Nanobody mutations against a hydroxymethyldihydropteridine pyrophosphokinase

The target is 2-amino-4-hydroxy-6-hydroxymethyldihydropteridine pyrophosphokinase from Oceanospirillales, possibly one domain of it.

Target sequence: MNYYLISLGSNINADEFLPKALNLINSDYDIISYSHVLQNPACGEYFKSPFHNQLLLLKSSQENKQLKKVFEEFEIQLGREGKSPERKYKDRTIDIDILSQAKTPLEALAIPLTEPYNQRLMNDWQLPTFS

Starting nanobody, numbered sequentially along the chain: QVQLVESVGGLVQPGDSLRLSCAASGPTFSLYLIAWFRQVPGKEREFVSHIDVIGRTKYADSVEGRFTISRDSAKRTVYLQMNTLAPEDTAAYYCAALSGYFAGLDSPEYYESWGQGTLVTVSS

Structure prediction before any mutation:
Amino acid sequence: MNYYLISLGSNINADEFLPKALNLINSDYDIISYSHVLQNPACGEYFKSPFHNQLLLLKSSQENKQLKKVFEEFEIQLGREGKSPERKYKDRTIDIDILSQAKTPLEALAIPLTEPYNQRLMNDWQLPTFS
Amino acid sequence: QVQLVESVGGLVQPGDSLRLSCAASGPTFSLYLIAWFRQVPGKEREFVSHIDVIGRTKYADSVEGRFTISRDSAKRTVYLQMNTLAPEDTAAYYCAALSGYFAGLDSPEYYESWGQGTLVTVSS
């Protein structure tokens, strides 16, 4: 049994697509917890629009490679669903990234996070005690 | 911050039904778990039910089978259908909102926003 720390990101209609991503994941996997959603203002000179980020703690017997393949399929599905008459979408409206795989919840959560938004999400996340 | 408004409660007879609604305003209703709590004067707020952003529900043992929580995203509203009401259901009912999902959501201390409450009285 594996525990996964998952990152969700959405640049467009996050209030629609973050819950839809959670729902797809929940149909196949055991979502133990998810964080609040953080609106992350664009950083850097080249960018741009704000994006929304969220962390998940997931339980599954599947290995990382299989999970990654399933998540890529979800990203494709949700990219097509994000299309609207006023916008042409060929890109994904959601990113689903595996940040960590471990045999315990605490180990999955204990990885170093490099992105400032993930660091902030982790600090604010009210997680259950895993003792 | 999400703002929450409960519907008007009421005075009913034992065995009656009543539906409460919790209407949410603010930009991100779809990102909040919504819960119902109730309180009798002199007691702590008691968990009744919650529904998360993906529709997963939980009920207190005392109301399971009688109460049903549901969510209507288009109306930005969560409903509590209360059937087979009894005098012990008399309380002030509050809706509450939380961004996220974790263990212990039956404790009021974790909720970020609260409605003003509405009184439900079941005749004895």
């Amino acid at each position: 049994m594996n525990y996964y720390l998952i990152s969700l990101g959405s640049n467009i209609n996050a209030d629609e697509f973050l819950p839809k991503a959670l729902n797809l994941i929940n149909s196949d996997y055991d979502i133990i917890s998810y964080s609040h959603v953080l609106q992350n203002p664009a950083c850097g000179e080249y960018f741009k629009s704000p994006f929304h980020n969220q962390l998940l703690l997931l339980k599954s017997s599947q290995e990382n490679k299989q999970l990654k393949k399933v998540f890529e399929e979800f990203e494709i599905q949700l990219g097509r669903e994000g299309k609207s008459p006023e916008r042409k979408y060929k890109d994904r409206t959601i990113d689903i990234d595996i940040l960590s795989q471990a045999k315990t919840p605490l180990e999955a959560l204990a990885i170093p996070l490099t992105e400032p938004y993930n660091q902030r999400l982790m600090n604010d996340w009210q997680l259950p005690t895993f003792s | 911050q999400v703002q929450l408004v409960e519907s008007v409660g009421g005075l009913v007879q034992p065995g009656d039904s009543l539906r409460l609604s919790c209407a949410a305003s603010g930009p991100t209703f779809s990102l909040y778990l919504i819960a119902w709590f109730r309180q009798v004067p002199g007691k702590e707020r008691e968990f009744v039910s919650h529904i998360d952003v993906i529709g997963r529900t939980k009920y207190a043992d005392s109301v399971e089978g009688r109460f049903t929580i549901s969510r209507d995203s288009a109306k930005r509203t969560v409903y509590l259908q209360m059937n087979t009401l009894a005098p012990e259901d008399t309380a002030a009912y509050y809706c509450a909102a939380l961004s996220g999902y974790f263990a212990g959501l039956d404790s009021p201390e974790y909720y970020e926003s609260w409605g003003q409450g509405t009184l439900v009285t079941v005749s004895s």

All structures and effects here are computed predictions, and none has been confirmed by experiment.

1. Q: What do T28S in CDR1 and K58A in CDR2 do to the starting nanobody? A: Predicted binding is stronger, and this variant becomes the current lead. Neither original residue has a steady contact with the target. S28 now grazes target D15, while A58 still makes no lasting contact. The binder's S99 also gains a hydrogen bond to the backbone of target V37. That bond may contribute, but the gain cannot be assigned to either mutation.

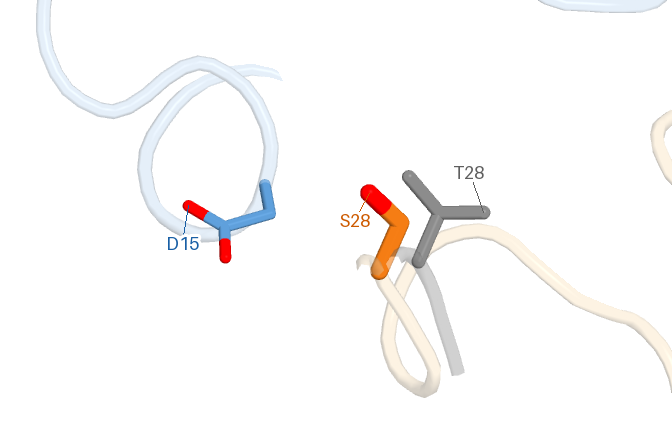
T28S beside target D15, with the old side chain in gray, the new one in orange and target residues in blue, as in all the close-ups. Here and below, any dashes link polar atoms that lie close in one sampled model; some don't hold up in repeat predictions, and the text doesn't count them.

2. Q: How does S30R in CDR1 fare? A: It is expected to reduce affinity and is dropped. S30 hydrogen-bonds to the backbone of target D15, whereas arginine only brushes D15 and P19. Binder V53 also loses its packing on target Y34, though some contacts form elsewhere. A short hydroxyl side chain seems to suit this spot better than a long positive one, even beside an acidic residue.

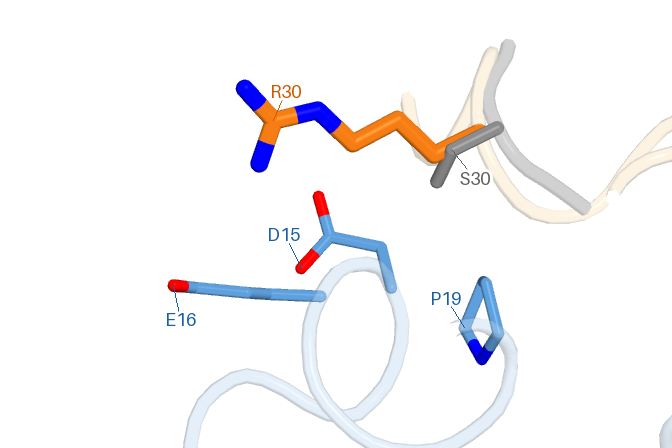
S30R with target D15, E16 and P19.

3. Q: What happens when S28G is paired with D52L in CDR2? A: The variant comes out far behind in the prediction. Glycine grazes target D15 much as serine does, but leucine cannot keep the hydrogen bond from binder D52 to target Y34. The S30 bond disappears too, along with the packing of V53 on target Y34 and of I54 on target N23. Losing the aspartate is the likelier cause, although it is not tested alone.

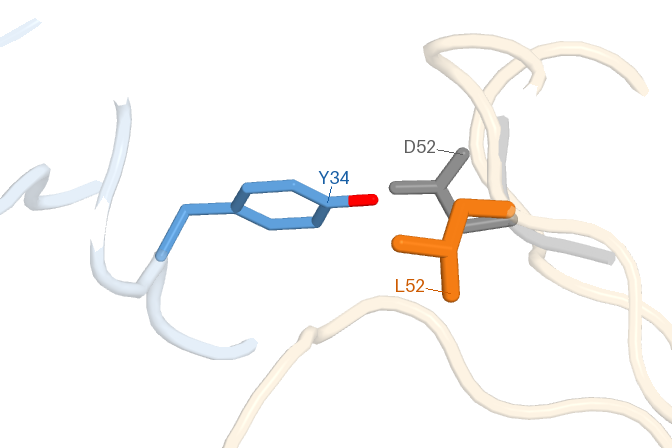
D52L with target Y34.

4. Q: What about S30Y together with S99D and Y110N in CDR3? A: Predicted binding is weaker than for the current lead. Like arginine, tyrosine at 30 gives up the bond to the backbone of target D15. D99 preserves serine's packing on target H36 and its bond to the V37 backbone. N110 only skims target Q126, against which the larger tyrosine rests. The losses at 30 and 110 plausibly account for the decline.

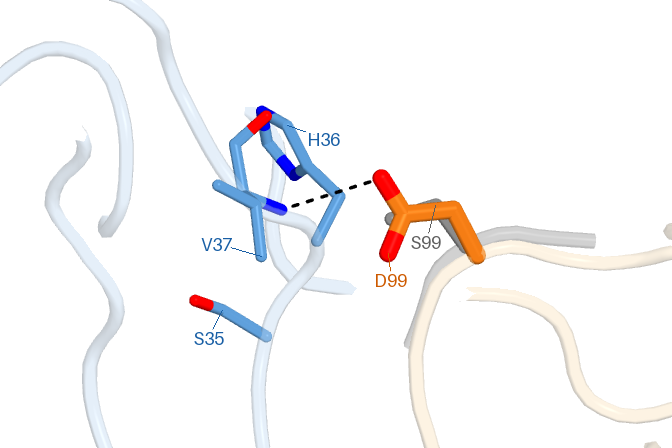
S99D with target S35, H36 and V37.

5. Q: What is the effect of G100M in CDR3? A: It is expected to enhance affinity, and the variant becomes the current lead. Glycine lies lightly against target Y34, S35 and H36, while methionine packs on S35 and reaches W125. Binder V53 gains a backbone hydrogen bond to target Y34, and Y101 and F102 pack on target I32 and P128, respectively. The extra packing probably outweighs the loss of the S99 bond to target V37 and of the A103 contact with target P128.

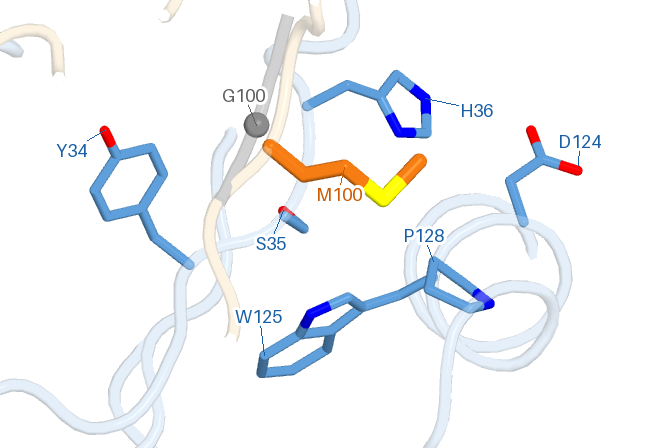
G100M with target Y34, S35, H36, D124, W125 and P128.

6. Q: How do S99G and Y101D, both in CDR3, compare with the current lead? A: This is expected to be a much weaker binder. Glycine gives up serine's packing on target H36. D101 keeps the main-chain hydrogen bonds to target S33 and Y34 and still rests on Y34, but loses tyrosine's contact with I32. The bond from binder D52 to target Y34 also goes. Pairing with the target's strand is apparently not enough without the surrounding side-chain contacts.

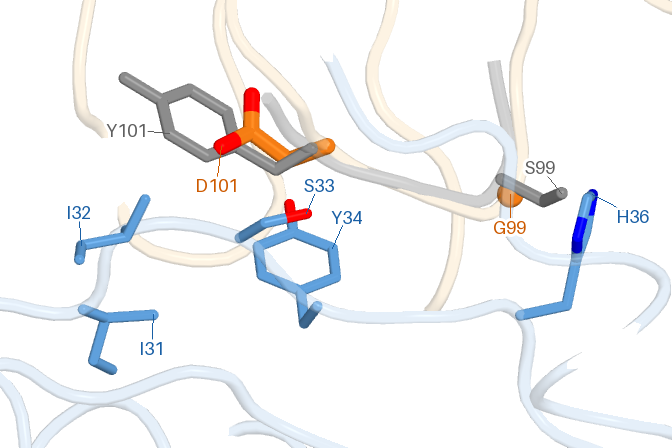
Y101D and S99G with target I31, I32, S33, Y34 and H36.

7. Q: What follows from S28W, R56M and Y110T, one in each CDR? A: Together they are expected to hurt greatly. In the current lead, S28 hydrogen-bonds to target D15, R56 bonds to the backbone of target I31, and Y110 lightly touches target P128. The variant has no reliably modelled binding position, so its contacts cannot be read. Methionine lacks arginine's hydrogen-bond donors, but any of the three mutations could be responsible.

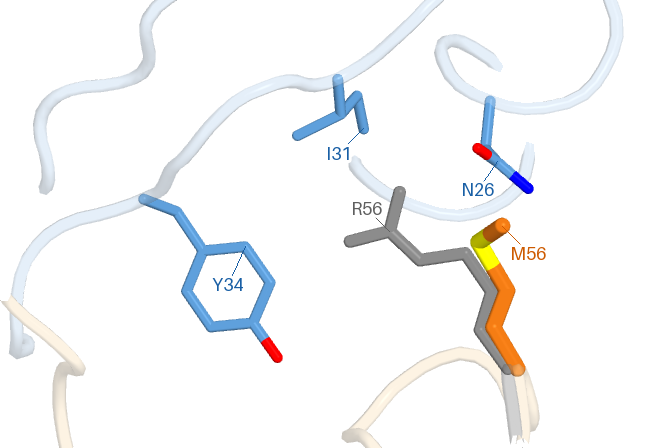
R56M, with the variant laid onto the earlier design's pose, near target N26, I31 and Y34.

8. Q: What does L31Y in CDR1 change? A: Predicted binding is about the same, so the current lead keeps leucine. L31 packs on target D15, P19 and V37. Tyrosine leaves P19, adds A14, L18 and H52, and hydrogen-bonds to D15, including its backbone. Meanwhile, binder S28 loses its own bond to target D15. That trade may be part of why a broader footprint brings no clear gain.

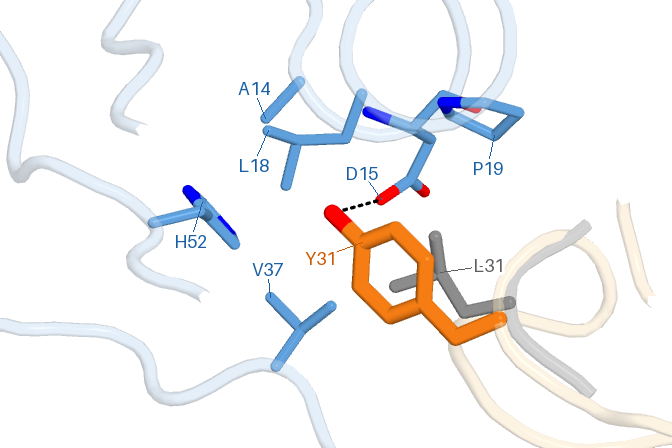
L31Y with target A14, D15, L18, P19, V37 and H52.

9. Q: How does the combination of S28D, R56S and S99G do? A: It comes out behind in the prediction. D28 loses serine's bond to target D15, perhaps because the two acids repel. S56 no longer reaches the backbone of target I31, and G99 only brushes target S35, H36 and V37. Binder V53 also loses its bond to target Y34. A new hydrogen bond from binder E112 to target H36 apparently does not compensate.

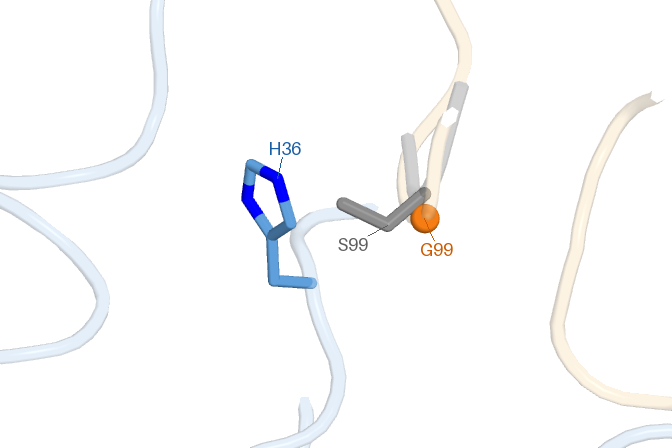
S99G with target H36.

10. Q: What if CDR3 takes M100F, Y101L and A103F? A: Predicted binding is much weaker. F100 keeps methionine's contacts and adds target Q126, while F103 packs on target I32 and P128, where alanine has no steady contact. L101 retains the main-chain bonds but loses target I32, and the bond from binder D52 to target Y34 vanishes, as in the Y101D variant. More hydrophobic contact nearby does not seem to replace what Y101 provides, though the phenylalanines may carry costs of their own.

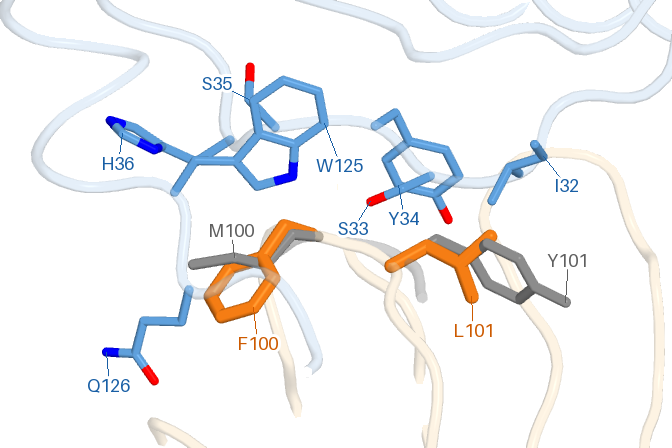
M100F and Y101L with target I32, S33, Y34, S35, H36, W125 and Q126.

11. Q: What does R56Y in CDR2 do by itself? A: It is expected to reduce affinity sharply. Arginine hydrogen-bonds to the backbone of target I31, whereas tyrosine packs on and bonds to N26 in the neighboring helix. Binder V53 also loses its backbone bond to target Y34. This single mutation suggests that arginine's long reach to the strand is worth more than a new contact on the helix.

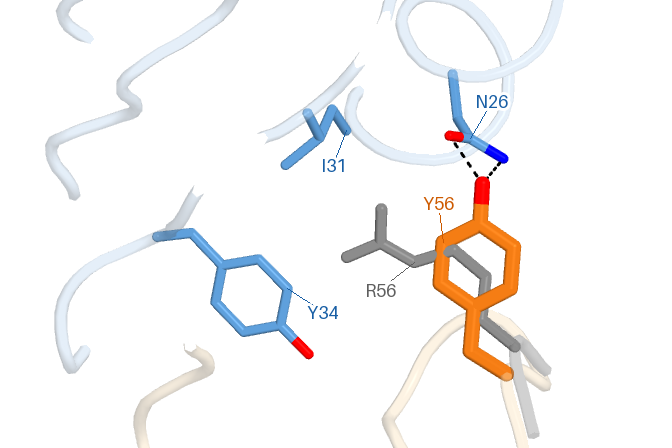
R56Y with target N26, I31 and Y34.

12. Q: How do D52L and Y101F fare together? A: The pair falls far behind in the prediction. Both original residues engage target Y34, D52 through a hydrogen bond and Y101 through packing and main-chain pairing. No dependable arrangement of the complex emerges for the variant. Y101F removes only a hydroxyl, and D52L appears in an earlier steep decline, so suspicion falls on the leucine without being conclusive.

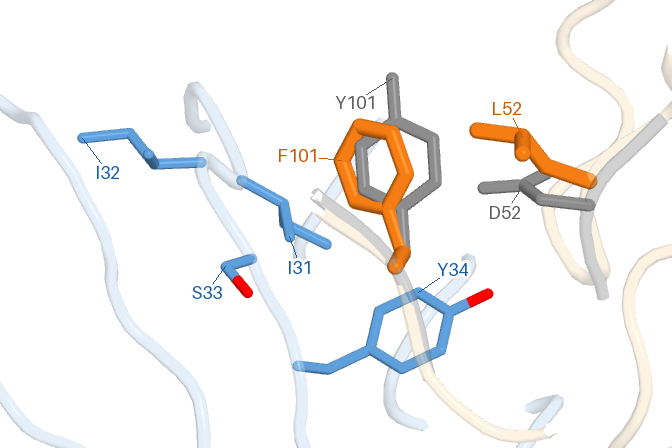
Y101F and D52L with target I31, I32, S33 and Y34.

13. Q: What happens when L31Y is combined with S99Q and M100G? A: The variant is expected to be a stronger binder and becomes the current lead. Y31 packs on target A14, D15, L18, V37 and H52, and hydrogen-bonds to H52 and the backbones of A14 and D15. Q99 keeps the packing on target H36 and restores a bond to the V37 backbone. G100 gives up methionine's packing, but binder F102 gains target L127 and the Y110 backbone bonds to target Q126. Since L31Y alone is neutral in the prediction, the gain seems to depend on the CDR3 changes or on the combination.

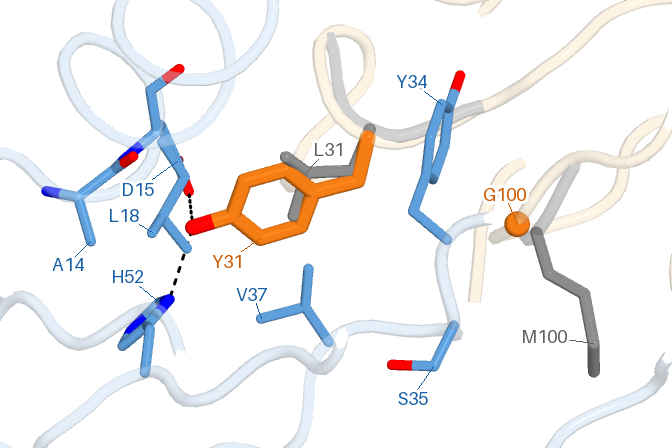
L31Y and M100G with target A14, D15, L18, Y34, S35, V37 and H52.

14. Q: What do I54Y and R56Y do in CDR2? A: They are expected to hurt. Y54 keeps isoleucine's packing on target L22, N23 and N26 and adds a hydrogen bond to N26. Y56 loses the bond to the backbone of target I31 and finds no stable partner. Binder Y31 also loses its bond to target A14, and Y101 its packing on target I32. Removing arginine could explain the decline, leaving the effect of I54Y unknown.

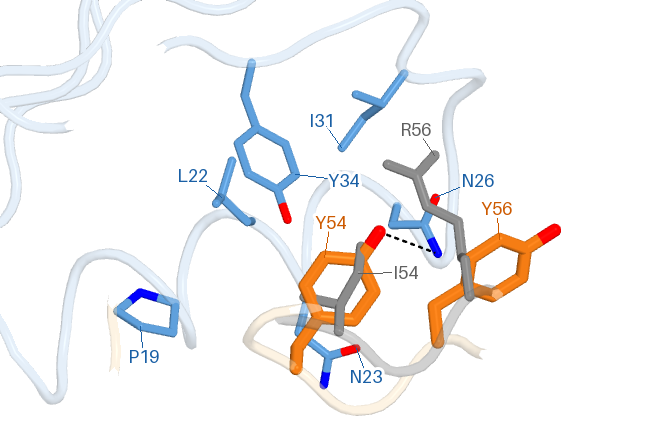
I54Y and R56Y with target P19, L22, N23, N26, I31 and Y34.

15. Q: How does a variant with Y31L, Y101W and Y110F compare? A: Its predicted binding is weaker. L31 returns to packing on target D15, P19 and V37, without tyrosine's hydrogen bonds. W101 preserves the contacts of Y101, while F110 packs on target Q126 instead of bonding to it. Binder F102 loses target L127 and P128, and V53 loses its bond to target Y34. The losses are too widespread to trace to one mutation.

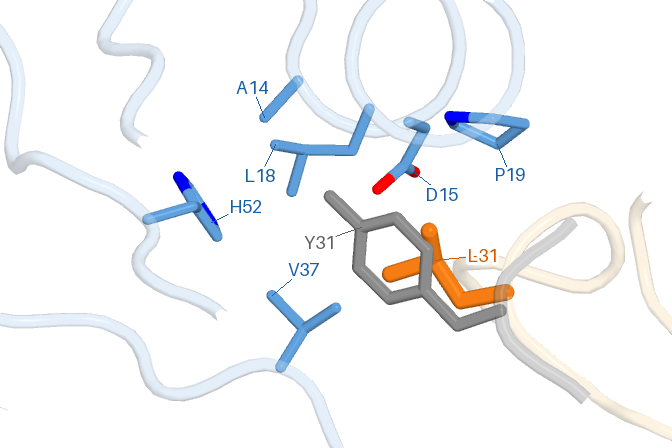
Y31L with target A14, D15, L18, P19, V37 and H52.

16. Q: What is the outcome of Y31D with Q99S? A: The pair is expected to reduce affinity. Of tyrosine's many contacts, D31 keeps only the packing on target V37. A short acid probably cannot fill the same space and may be unwelcome near target D15. S99 still rests on target H36 but lacks glutamine's bond to the V37 backbone, so both mutations may contribute.

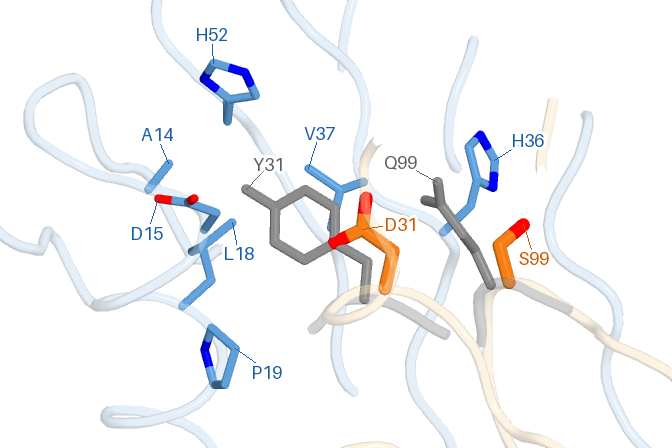
Y31D and Q99S with target A14, D15, L18, P19, H36, V37 and H52.

17. Q: What comes of G100S, Y101Q and Y110D in CDR3? A: This is expected to be a far weaker binder. S100 touches the target as lightly as glycine does. Q101 keeps the main-chain bonds but loses target I32, and once again binder D52 loses its bond to target Y34. D110 lets go of target Q126, and binder F102 of target L127. The recurring pattern suggests that an aromatic ring at 101 helps organize the contacts around target Y34.

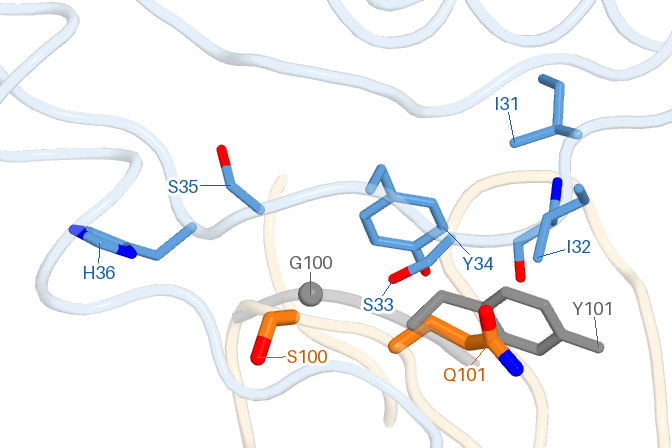
Y101Q and G100S with target I31, I32, S33, Y34, S35 and H36.

18. Q: How do G100Y, E109T and Y110Q in CDR3 perform? A: They come out far behind in the prediction. Y100 packs on target S35 and Q126 and hydrogen-bonds to Q126. However, T109 loses glutamate's light touch on that residue, and Q110 loses the backbone bond to it. The contacts do not fully explain so large a drop, and bulk at 100 is not an obvious culprit, since G100M is expected to help in an earlier lead.

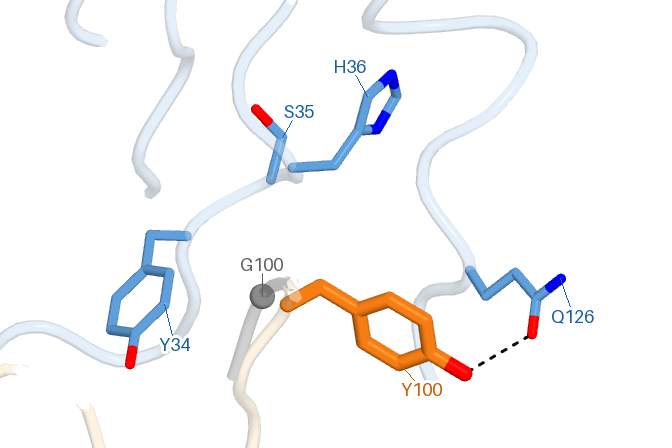
G100Y with target Y34, S35, H36 and Q126.

The best design overall is variant 13, which carries T28S, L31Y, K58A and S99Q, with position 100 back at glycine. Its interface is modelled with confidence, and its predicted binding is much stronger than that of the starting nanobody.

Final sequence: QVQLVESVGGLVQPGDSLRLSCAASGPSFSYYLIAWFRQVPGKEREFVSHIDVIGRTAYADSVEGRFTISRDSAKRTVYLQMNTLAPEDTAAYYCAALQGYFAGLDSPEYYESWGQGTLVTVSS

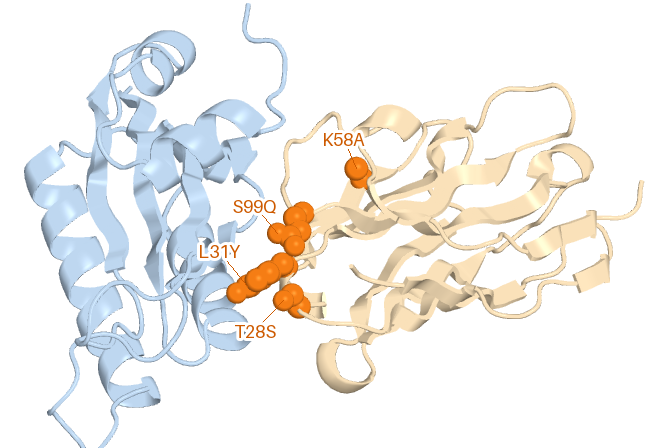
The whole final complex, with the target in pale blue, the binder in pale orange and the side chains that differ from the start as orange spheres.

The predictions favor a binder anchored on the target's strand from I31 to Y34. At binder position 101 they favor tyrosine, which pairs its backbone with the strand and packs on target I32 and Y34. They also favor D52 to hydrogen-bond to target Y34, V53 to pack against it, and a long donor, R56, to reach the backbone of target I31.

Around that anchor, the favored binder has a small hydroxyl at 30 and tyrosine at 31 near target D15, with I54 against the helix at target L22, N23 and N26. Glutamine at 99 meets target H36 and V37, and the aromatic F102 and Y110 cover target Q126 to P128. Position 100 accommodates methionine or glycine, depending on the other residues.

The clearest things to avoid, each tested alone, are R56Y and S30R. With less certainty, because they come in combinations, the predictions also disfavor leucine at 52, non-aromatic residues at 101, glycine at 99, aspartate at 28 or 31, and smaller polar residues at 110.